# A nanobody against a Marinifilaceae DUF5655 domain

The target is a DUF5655 domain-containing protein from Marinifilaceae.

Target sequence: MPWTCPNCKRILPGPNQYHSCYITDKETHIKKMGDHVIDTFTLLEEYVNTFENIEILYLKTCIQFKIGANFLSVYPKKDRLVLEYQLHQEEDVFPVIFCKRISKNRVLHRLVIAEPDDFDEQIKDWIKAAYWTVRKK

Starting nanobody, numbered sequentially along the chain: QVKLEESGGGLVQAGGSLRLSCAASGRDFRTYNMGWFRQTPGKERELVAAIFGSGGVTHYADSVKGRFTISRDNAKSTVYLQMNSLKPEDTAVYYCAAHDRRTSGTYWGPGTQVTVSS

Predicted complex (target, then binder):
């Protein structure tokens, strides 16, 4: 059953789900980013905003994109973005830098993008697959 | 498509150094993100280091930070892995990888053996 955190008011899959209650804003994250990273994040944000029913949550250390549950976490740095997302199966193909099965049906993936040209069709396809992996049927 | 060929592997004593090279043949080397992976028998291939973009944003596995350095020479279409303070645990086949940002294609070299003896 969905659960609303009494502190931060986010809707989560169930009670006592681990989450950060610290909320900030987009501008705070932009300040961490260099110019190339800001441009890259702008392209990523524009792409994800074409998906249905997404919510964006700006936490202390990351930006979460959600459809009910989180399907993409973005960790901004001065010179790069670190992306984490979950798929049903392992897609451990470069430029993915880390994969770990976290449950029967979920594999965590991590990759790095640093400039606009890094945000290519393959990365877009993986983000879209992560959205569908999380989206309720 | 790009072909990749590694060189510079071999036998070295612990504490020693090696420099791996990966020559890329093909067009537009600058469009590739480049990486080094390694694999030991019975284990999955793991990322060692990656260099992104034309300007050299880098990433390293925790096990090699401070000891290994990835670099690229776009004029020579070559990526390097300088491996210092080598340990027996670094023994593996090292593979060069390229990701073409234009086409999303990923390409692998045939690998080079690095063996670090005690």
């Amino acid at each position: 059953m969905p659960w609303t955190c009494p502190n931060c008011k986010r809707i989560l899959p169930g009670p006592n789900q681990y989450h950060s209650c610290y909320i900030t804003d987009k501008e705070t994250h932009i300040k961490k980013m260099g110019d190339h990273v800001i441009d890259t994040f702008t392209l990523l944000e524009e792409y994800v905003n074409t998906f249905e029913n997404i919510e964006i949550l700006y936490l202390k250390t990351c930006i979460q994109f959600k459809i009910g549950a989180n399907f993409l976490s973005v960790y901004p740095k001065k010179d790069r973005l670190v992306l984490e997302y979950q798929l049903h199966q392992e897609e451990d193909v470069f430029p993915v830098i880390f994969c770990k099965r976290i449950s029967k049906n979920r594999v965590l993936h991590r990759l790095v993008i640093a400039e606009p040209d890094d945000f290519d069709e393959q990365i877009k396809d993986w983000i879209k697959a992560a959205y569908w992996t999380v989206r309720k049927k | 498509q790009v072909k990749l060929e590694e060189s510079g592997g071999g036998l070295v004593q612990a504490g020693g150094s090696l420099r791996l090279s990966c020559a890329a043949s093909g067009r537009d080397f600058r469009t590739y993100n480049m990486g080094w992976f390694r694999q030991t028998p019975g284990k999955e291939r793991e990322l060692v280091a990656a260099i992104f973009g034309s300007g050299g944003v880098t990433h390293y596995a925790d096990s090699v930070k401070g000891r290994f350095t990835i670099s690229r020479d776009n004029a020579k279409s070559t990526v390097y892995l300088q491996m210092n303070s080598l340990k027996p645990e670094d023994t593996a086949v090292y593979y060069c990888a390229a990701h073409d940002r234009r086409t999303s294609g990923t390409y692998w070299g045939p690998g080079t053996q690095v063996t670090v003896s005690s």

Every structure and every effect on binding described here is a computational prediction rather than a measurement.

## The CDR2 and CDR3 contacts

The first mutant is Val57Ile, in the nanobody's CDR2, where valine rests against the target's Asp79, Arg80 and Ala114. Predicted affinity falls sharply, and the complex no longer has a reliable pose. Isoleucine adds just one carbon, which suggests that the fit here is already tight.

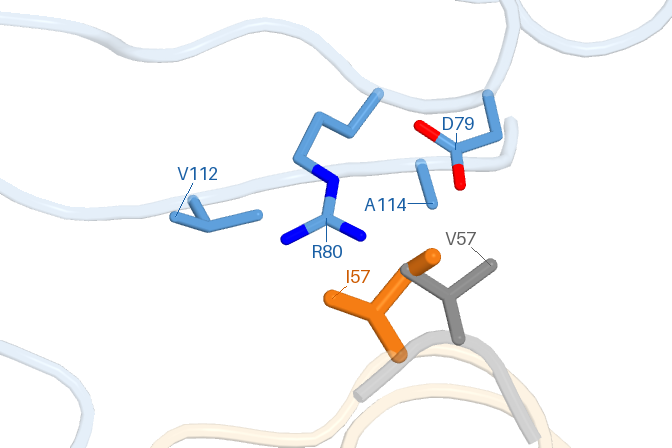
Val57Ile beside target Asp79, Arg80, Val112 and Ala114, with the old side chain gray, the new one orange and target residues blue. Throughout, dashed lines are the polar contacts of just the one model drawn; the text follows the consensus of the predictions, so the two can differ.

In CDR3, Ser104Tyr replaces a serine that hydrogen-bonds to the target's Asp120 and Gln122 backbone and also packs against Gln122. The result is a large fall in predicted affinity, with no dependable placement of the nanobody. Tyrosine keeps a hydroxyl, but its ring probably carries that group too far out to do the same job.

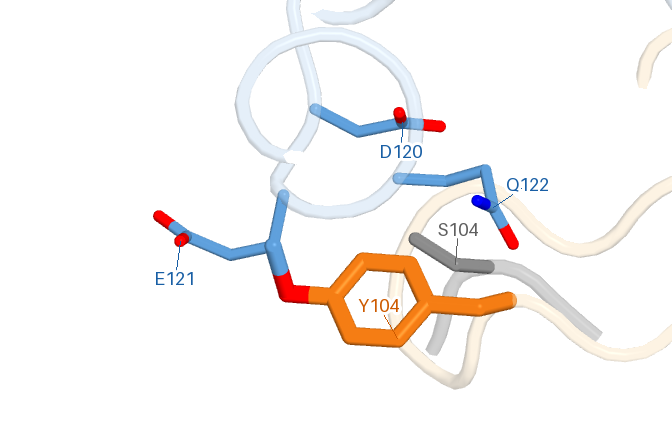
Ser104Tyr with target Asp120, Glu121 and Gln122.

His99Asp alters a CDR3 histidine that lies against the target's Phe94 and Pro95 and hydrogen-bonds to its Asp120. Predicted affinity falls steeply, leaving the binding mode uncertain. Aspartate has no ring to pack with and could bring a negative charge close to Asp120, either of which might be costly.

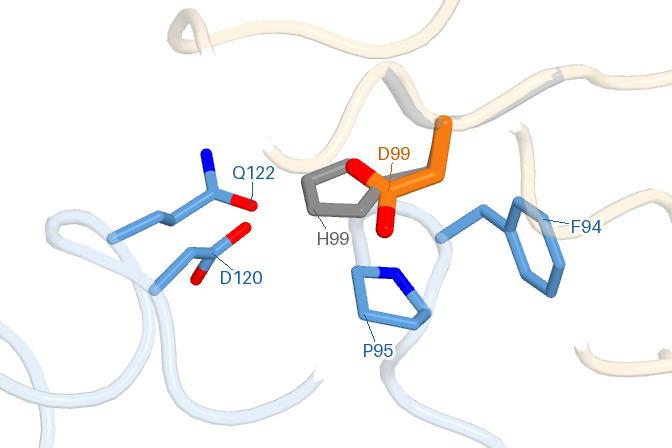
His99Asp laid onto the parent's pose, with target Phe94, Pro95, Asp120 and Gln122.

Val57Lys revisits the valine nestled against the target's Asp79, Arg80 and Ala114. Here too predicted affinity falls a long way, and no convincing pose emerges. Lysine could in principle pair with Asp79, but target Arg80 is also close, and like isoleucine it may be too long for the space.

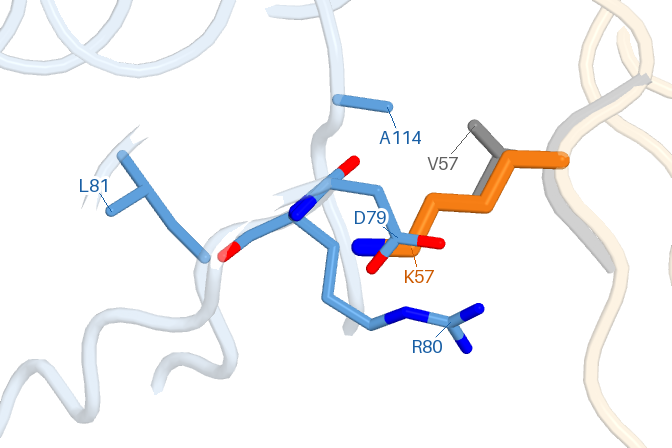
Val57Lys laid onto the parent's pose, with target Asp79, Arg80, Leu81 and Ala114.

Phe52Tyr adds a hydroxyl to the CDR2 ring that packs on the target's Val112. Predicted affinity rises, and this mutant becomes the parent sequence. Tyrosine keeps the Val112 contact, while the nanobody's His99 now also leans on target Gln122. The hydroxyl has no evident partner, so the benefit may come from a subtle resettling of the interface.

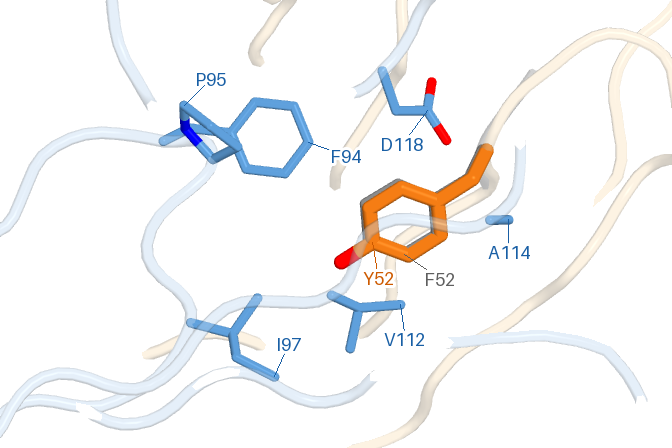
Phe52Tyr with target Phe94, Pro95, Ile97, Val112, Ala114 and Asp118.

## CDR3 along the target's Asp117 to Gln122

Asp100Lys reverses the charge of a nanobody residue that only grazes the target's Asp120. Despite the acidic surroundings, predicted affinity falls heavily. The lysine is just as peripheral, but its neighbors' contacts shift. The nanobody's Arg102 gains packing and a salt bridge with target Asp117, while its Arg101 loses the salt bridge to target Asp118 and its His99 leaves target Gln122. Asp100 may therefore help to organize the loop.

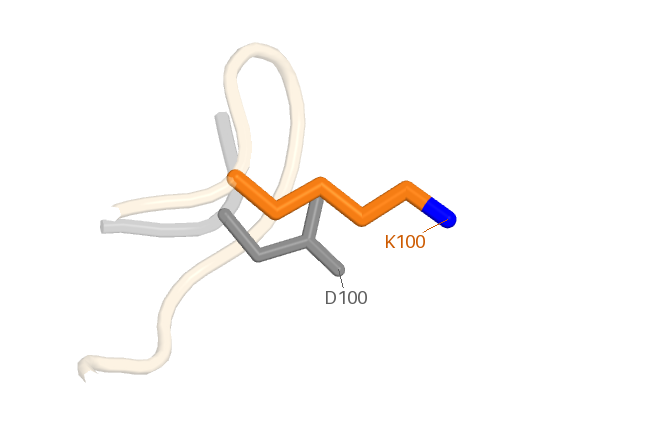
Asp100Lys, with no target residue close enough to be drawn.

Ser104Phe changes the serine that, in the current parent, packs on target Gln122 and hydrogen-bonds to its backbone. Predicted affinity falls far below the parent's. The ring lies against the target's Asp120, Glu121 and Gln122, but the serine's hydrogen bond is gone. The nanobody's His99 trades its bond to target Asp120 for one to the Phe94 backbone, and its Asn33 and Ala50 lose their respective contacts with target Asp118 and Phe94. The extra bulk seems to disturb the wider interface.

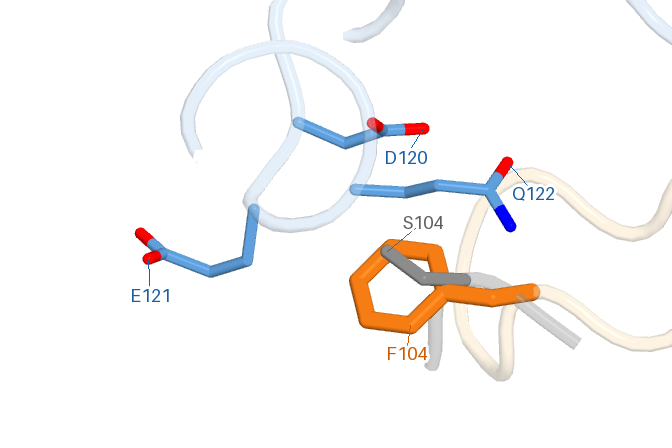
Ser104Phe with target Asp120, Glu121 and Gln122.

Ser104Gly instead removes the side chain that meets target Gln122. Predicted affinity falls, though less than with the aromatic residues. Glycine only brushes the target's Asp120 and Gln122, and new packing between the nanobody's Trp108 and target Phe94 does not compensate. Smallness alone seems insufficient without the serine's hydrogen bond.

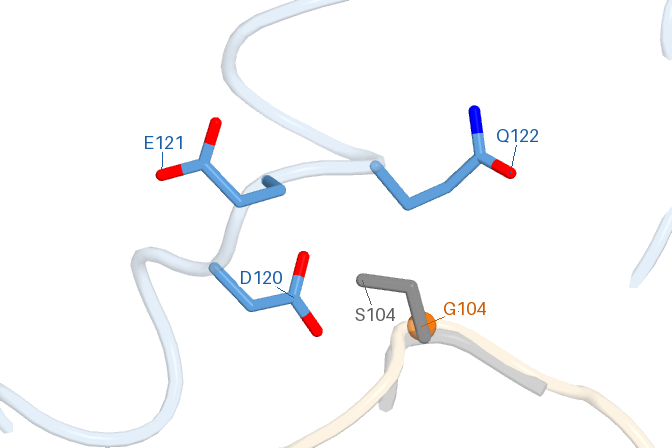
Ser104Gly with target Asp120, Glu121 and Gln122.

Ser104Asn offers an amide in place of the hydroxyl beside the target's Gln122 backbone. The fall in predicted affinity is large, and the nanobody cannot be placed with confidence. Taken together, the changes here suggest a site that needs a very short hydrogen-bonding group and tolerates added bulk worse than a gap.

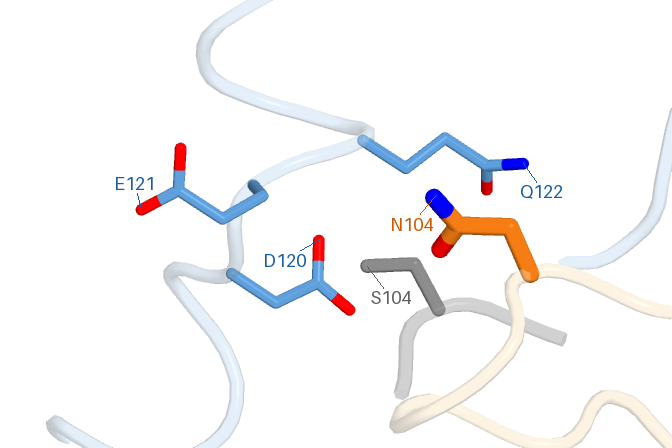
Ser104Asn with target Asp120, Glu121 and Gln122.

## The target's Phe94 loop and the surface around Glu115

Thr106Phe replaces a CDR3 threonine that packs on the target's Val93 and Phe94 and hydrogen-bonds to the Phe94 backbone. Predicted affinity falls markedly, and no trustworthy pose remains. Although these neighbors are hydrophobic, phenylalanine probably lacks the room, and its side chain cannot form that hydrogen bond.

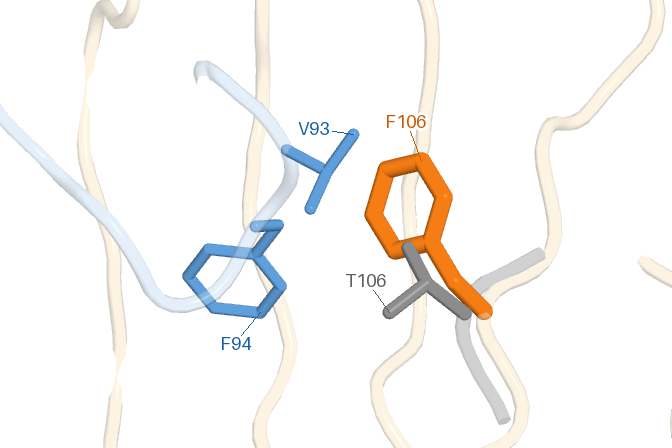
Thr106Phe with target Val93 and Phe94.

Gly53Phe puts a ring on a CDR2 glycine that makes only glancing contact with the target's Glu115. With it, predicted affinity falls sharply and the docking becomes uncertain. The glycine may be needed for the shape of the loop, or to let it approach the target closely.

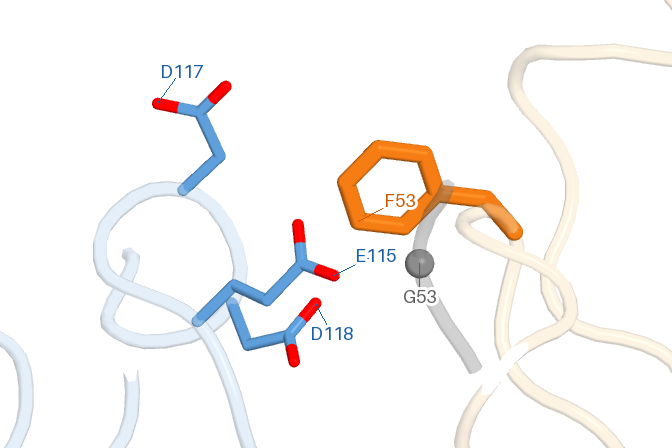
Gly53Phe with target Glu115, Asp117 and Asp118.

Gly53Arg gives that glycine position, at the fringe of target Glu115, a positive charge. Again there is a large fall in predicted affinity and no reliable pose. Since an aromatic and a complementary charge fare alike, space or backbone geometry is the likelier constraint.

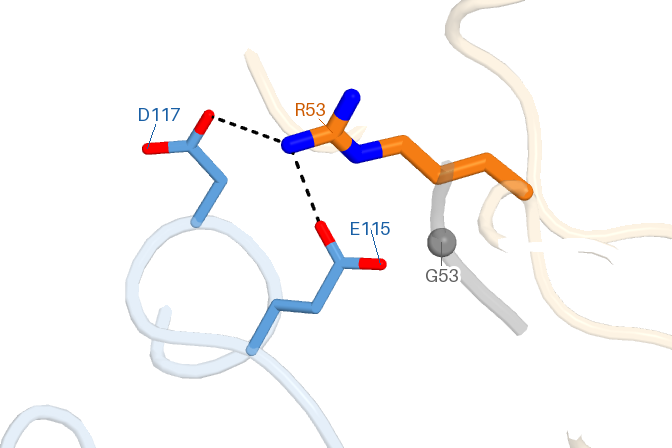
Gly53Arg with target Glu115 and Asp117.

Tyr52Trp enlarges the nanobody's ring on target Val112. Predicted affinity holds about level, and the parent sequence keeps tyrosine. Tryptophan retains the packing and adds a hydrogen bond to the Val112 backbone. However, the nanobody's Asn33, His99 and Thr106 lose packing on the target's Phe94, Gln122 and Val93, respectively, so gains and losses appear to cancel.

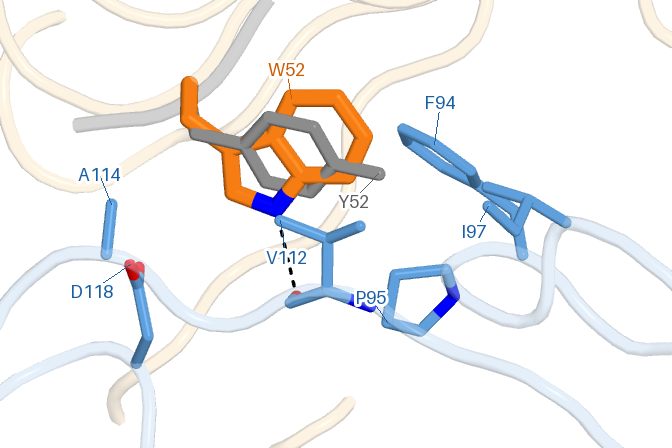
Tyr52Trp with target Phe94, Pro95, Ile97, Val112, Ala114 and Asp118.

## The middle of CDR3 and the tip of CDR2

Asp100Phe swaps the nanobody aspartate that skims target Asp120 for a hydrophobic ring. Predicted affinity falls substantially. Phenylalanine hardly reaches Asp120 either, and the contacts do not explain the result. As lysine was also costly, a role for the aspartate in shaping CDR3 remains plausible.

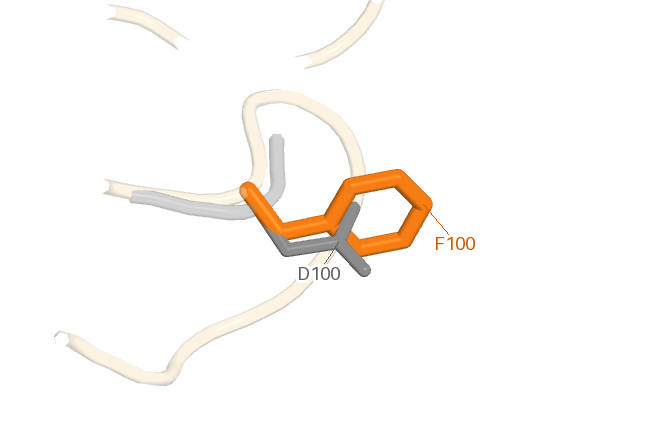
Asp100Phe, with no target residue near enough to be shown.

His99Asn changes the nanobody histidine that now packs on the target's Phe94, Pro95 and Gln122 and hydrogen-bonds to its Asp120. Predicted affinity falls steeply, with no well-defined complex. Asparagine is neutral and can donate a hydrogen bond, so charge repulsion is unlikely to be the whole story for aspartate. Both lack the ring, which is probably what matters.

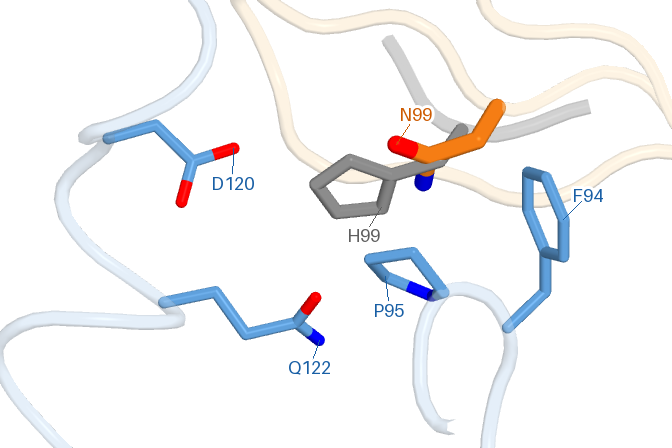
His99Asn with target Phe94, Pro95, Asp120 and Gln122.

Arg101Ile removes a CDR3 arginine that forms salt bridges with the target's Glu115 and Asp118 and lies along its Asp117 and Asp118. A large fall in predicted affinity follows. Isoleucine retains only the packing on Asp117, suggesting that this acidic patch calls for arginine's reach and charge.

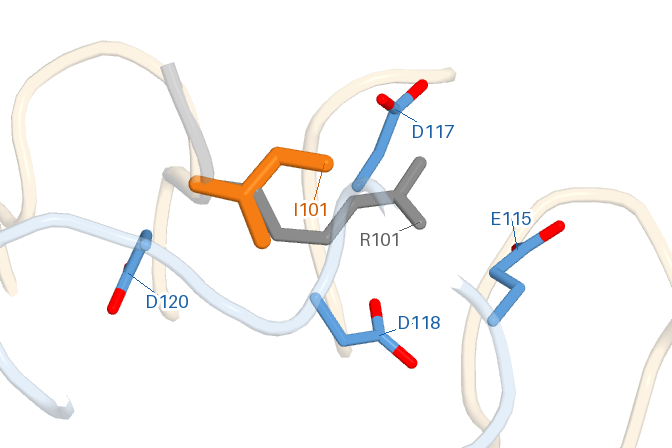
Arg101Ile with target Glu115, Asp117, Asp118 and Asp120.

Gly55Tyr adds a ring at a CDR2 glycine with no consistent target contact. Predicted affinity rises, and the mutant takes over as the parent sequence. The tyrosine packs against the target's His36 and Glu115. Unlike position 53, this spot apparently has room for a large side chain, which extends the interface without displacing existing contacts.

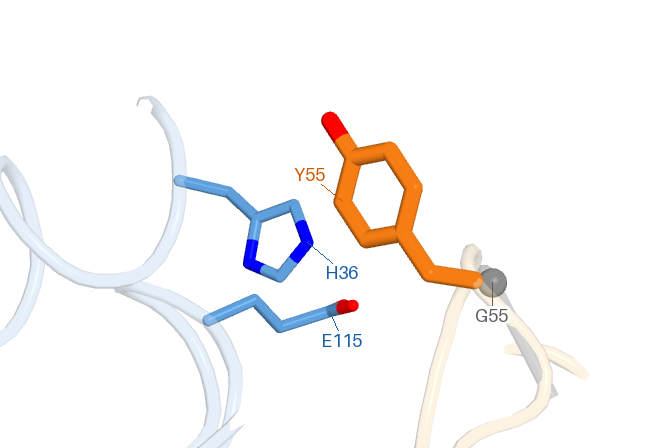
Gly55Tyr with target His36 and Glu115.

## What the target wants from a binder

The best design carries Phe52Tyr and Gly55Tyr. Its predicted affinity is far above that of the starting nanobody, and its interface is modelled with confidence.

Final sequence: QVKLEESGGGLVQAGGSLRLSCAASGRDFRTYNMGWFRQTPGKERELVAAIYGSYGVTHYADSVKGRFTISRDNAKSTVYLQMNSLKPEDTAVYYCAAHDRRTSGTYWGPGTQVTVSS

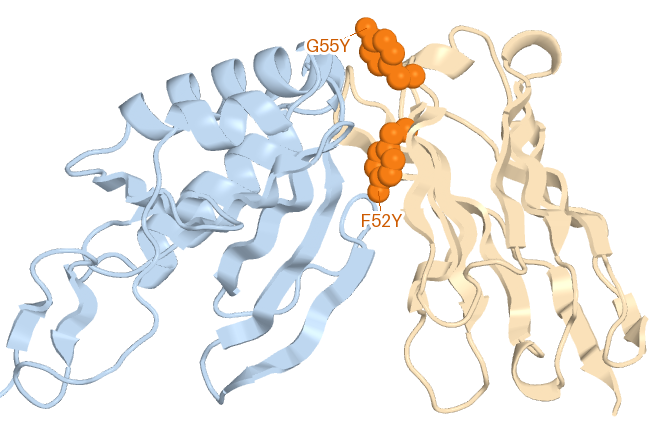
The final complex, with the target pale blue, the nanobody pale orange and the side chains that differ from the start as orange spheres.

The predictions favor a binder that surrounds the target's Phe94, here with Asn33, Phe37, Ala50, Ala97, His99 and Thr106, and covers target Ile97, here with Leu47 and His59. Of these, only His99 and Thr106 were varied, and the results favor keeping the histidine ring and the compact threonine, each combining packing with a hydrogen bond. The target's acidic Glu115 and Asp118 are best met by arginine at nanobody position 101, and its Gln122 backbone by serine at 104.

In CDR2, the predictions favor tyrosine at 52 against target Val112, with tryptophan about as good, and tyrosine at 55 against target His36 and Glu115. Valine suits position 57, beside target Arg80. The nanobody's Ser54 and Thr58 add hydrogen bonds to target Glu115 and Arg80, respectively, though neither was varied. Also untested is its Glu44, which sits near the like charges of target Glu90 and Asp92.

The changes to avoid, on these predictions, are larger side chains at nanobody positions 53, 57, 104 and 106, loss of the His99 ring or the Arg101 charge, and replacement of Asp100, despite its slight contact. Adding a positive residue near the target's acidic groups does not help at 53, 57 or 100. The gains in predicted affinity come from aromatic side chains in CDR2, with the CDR3 sequence left intact.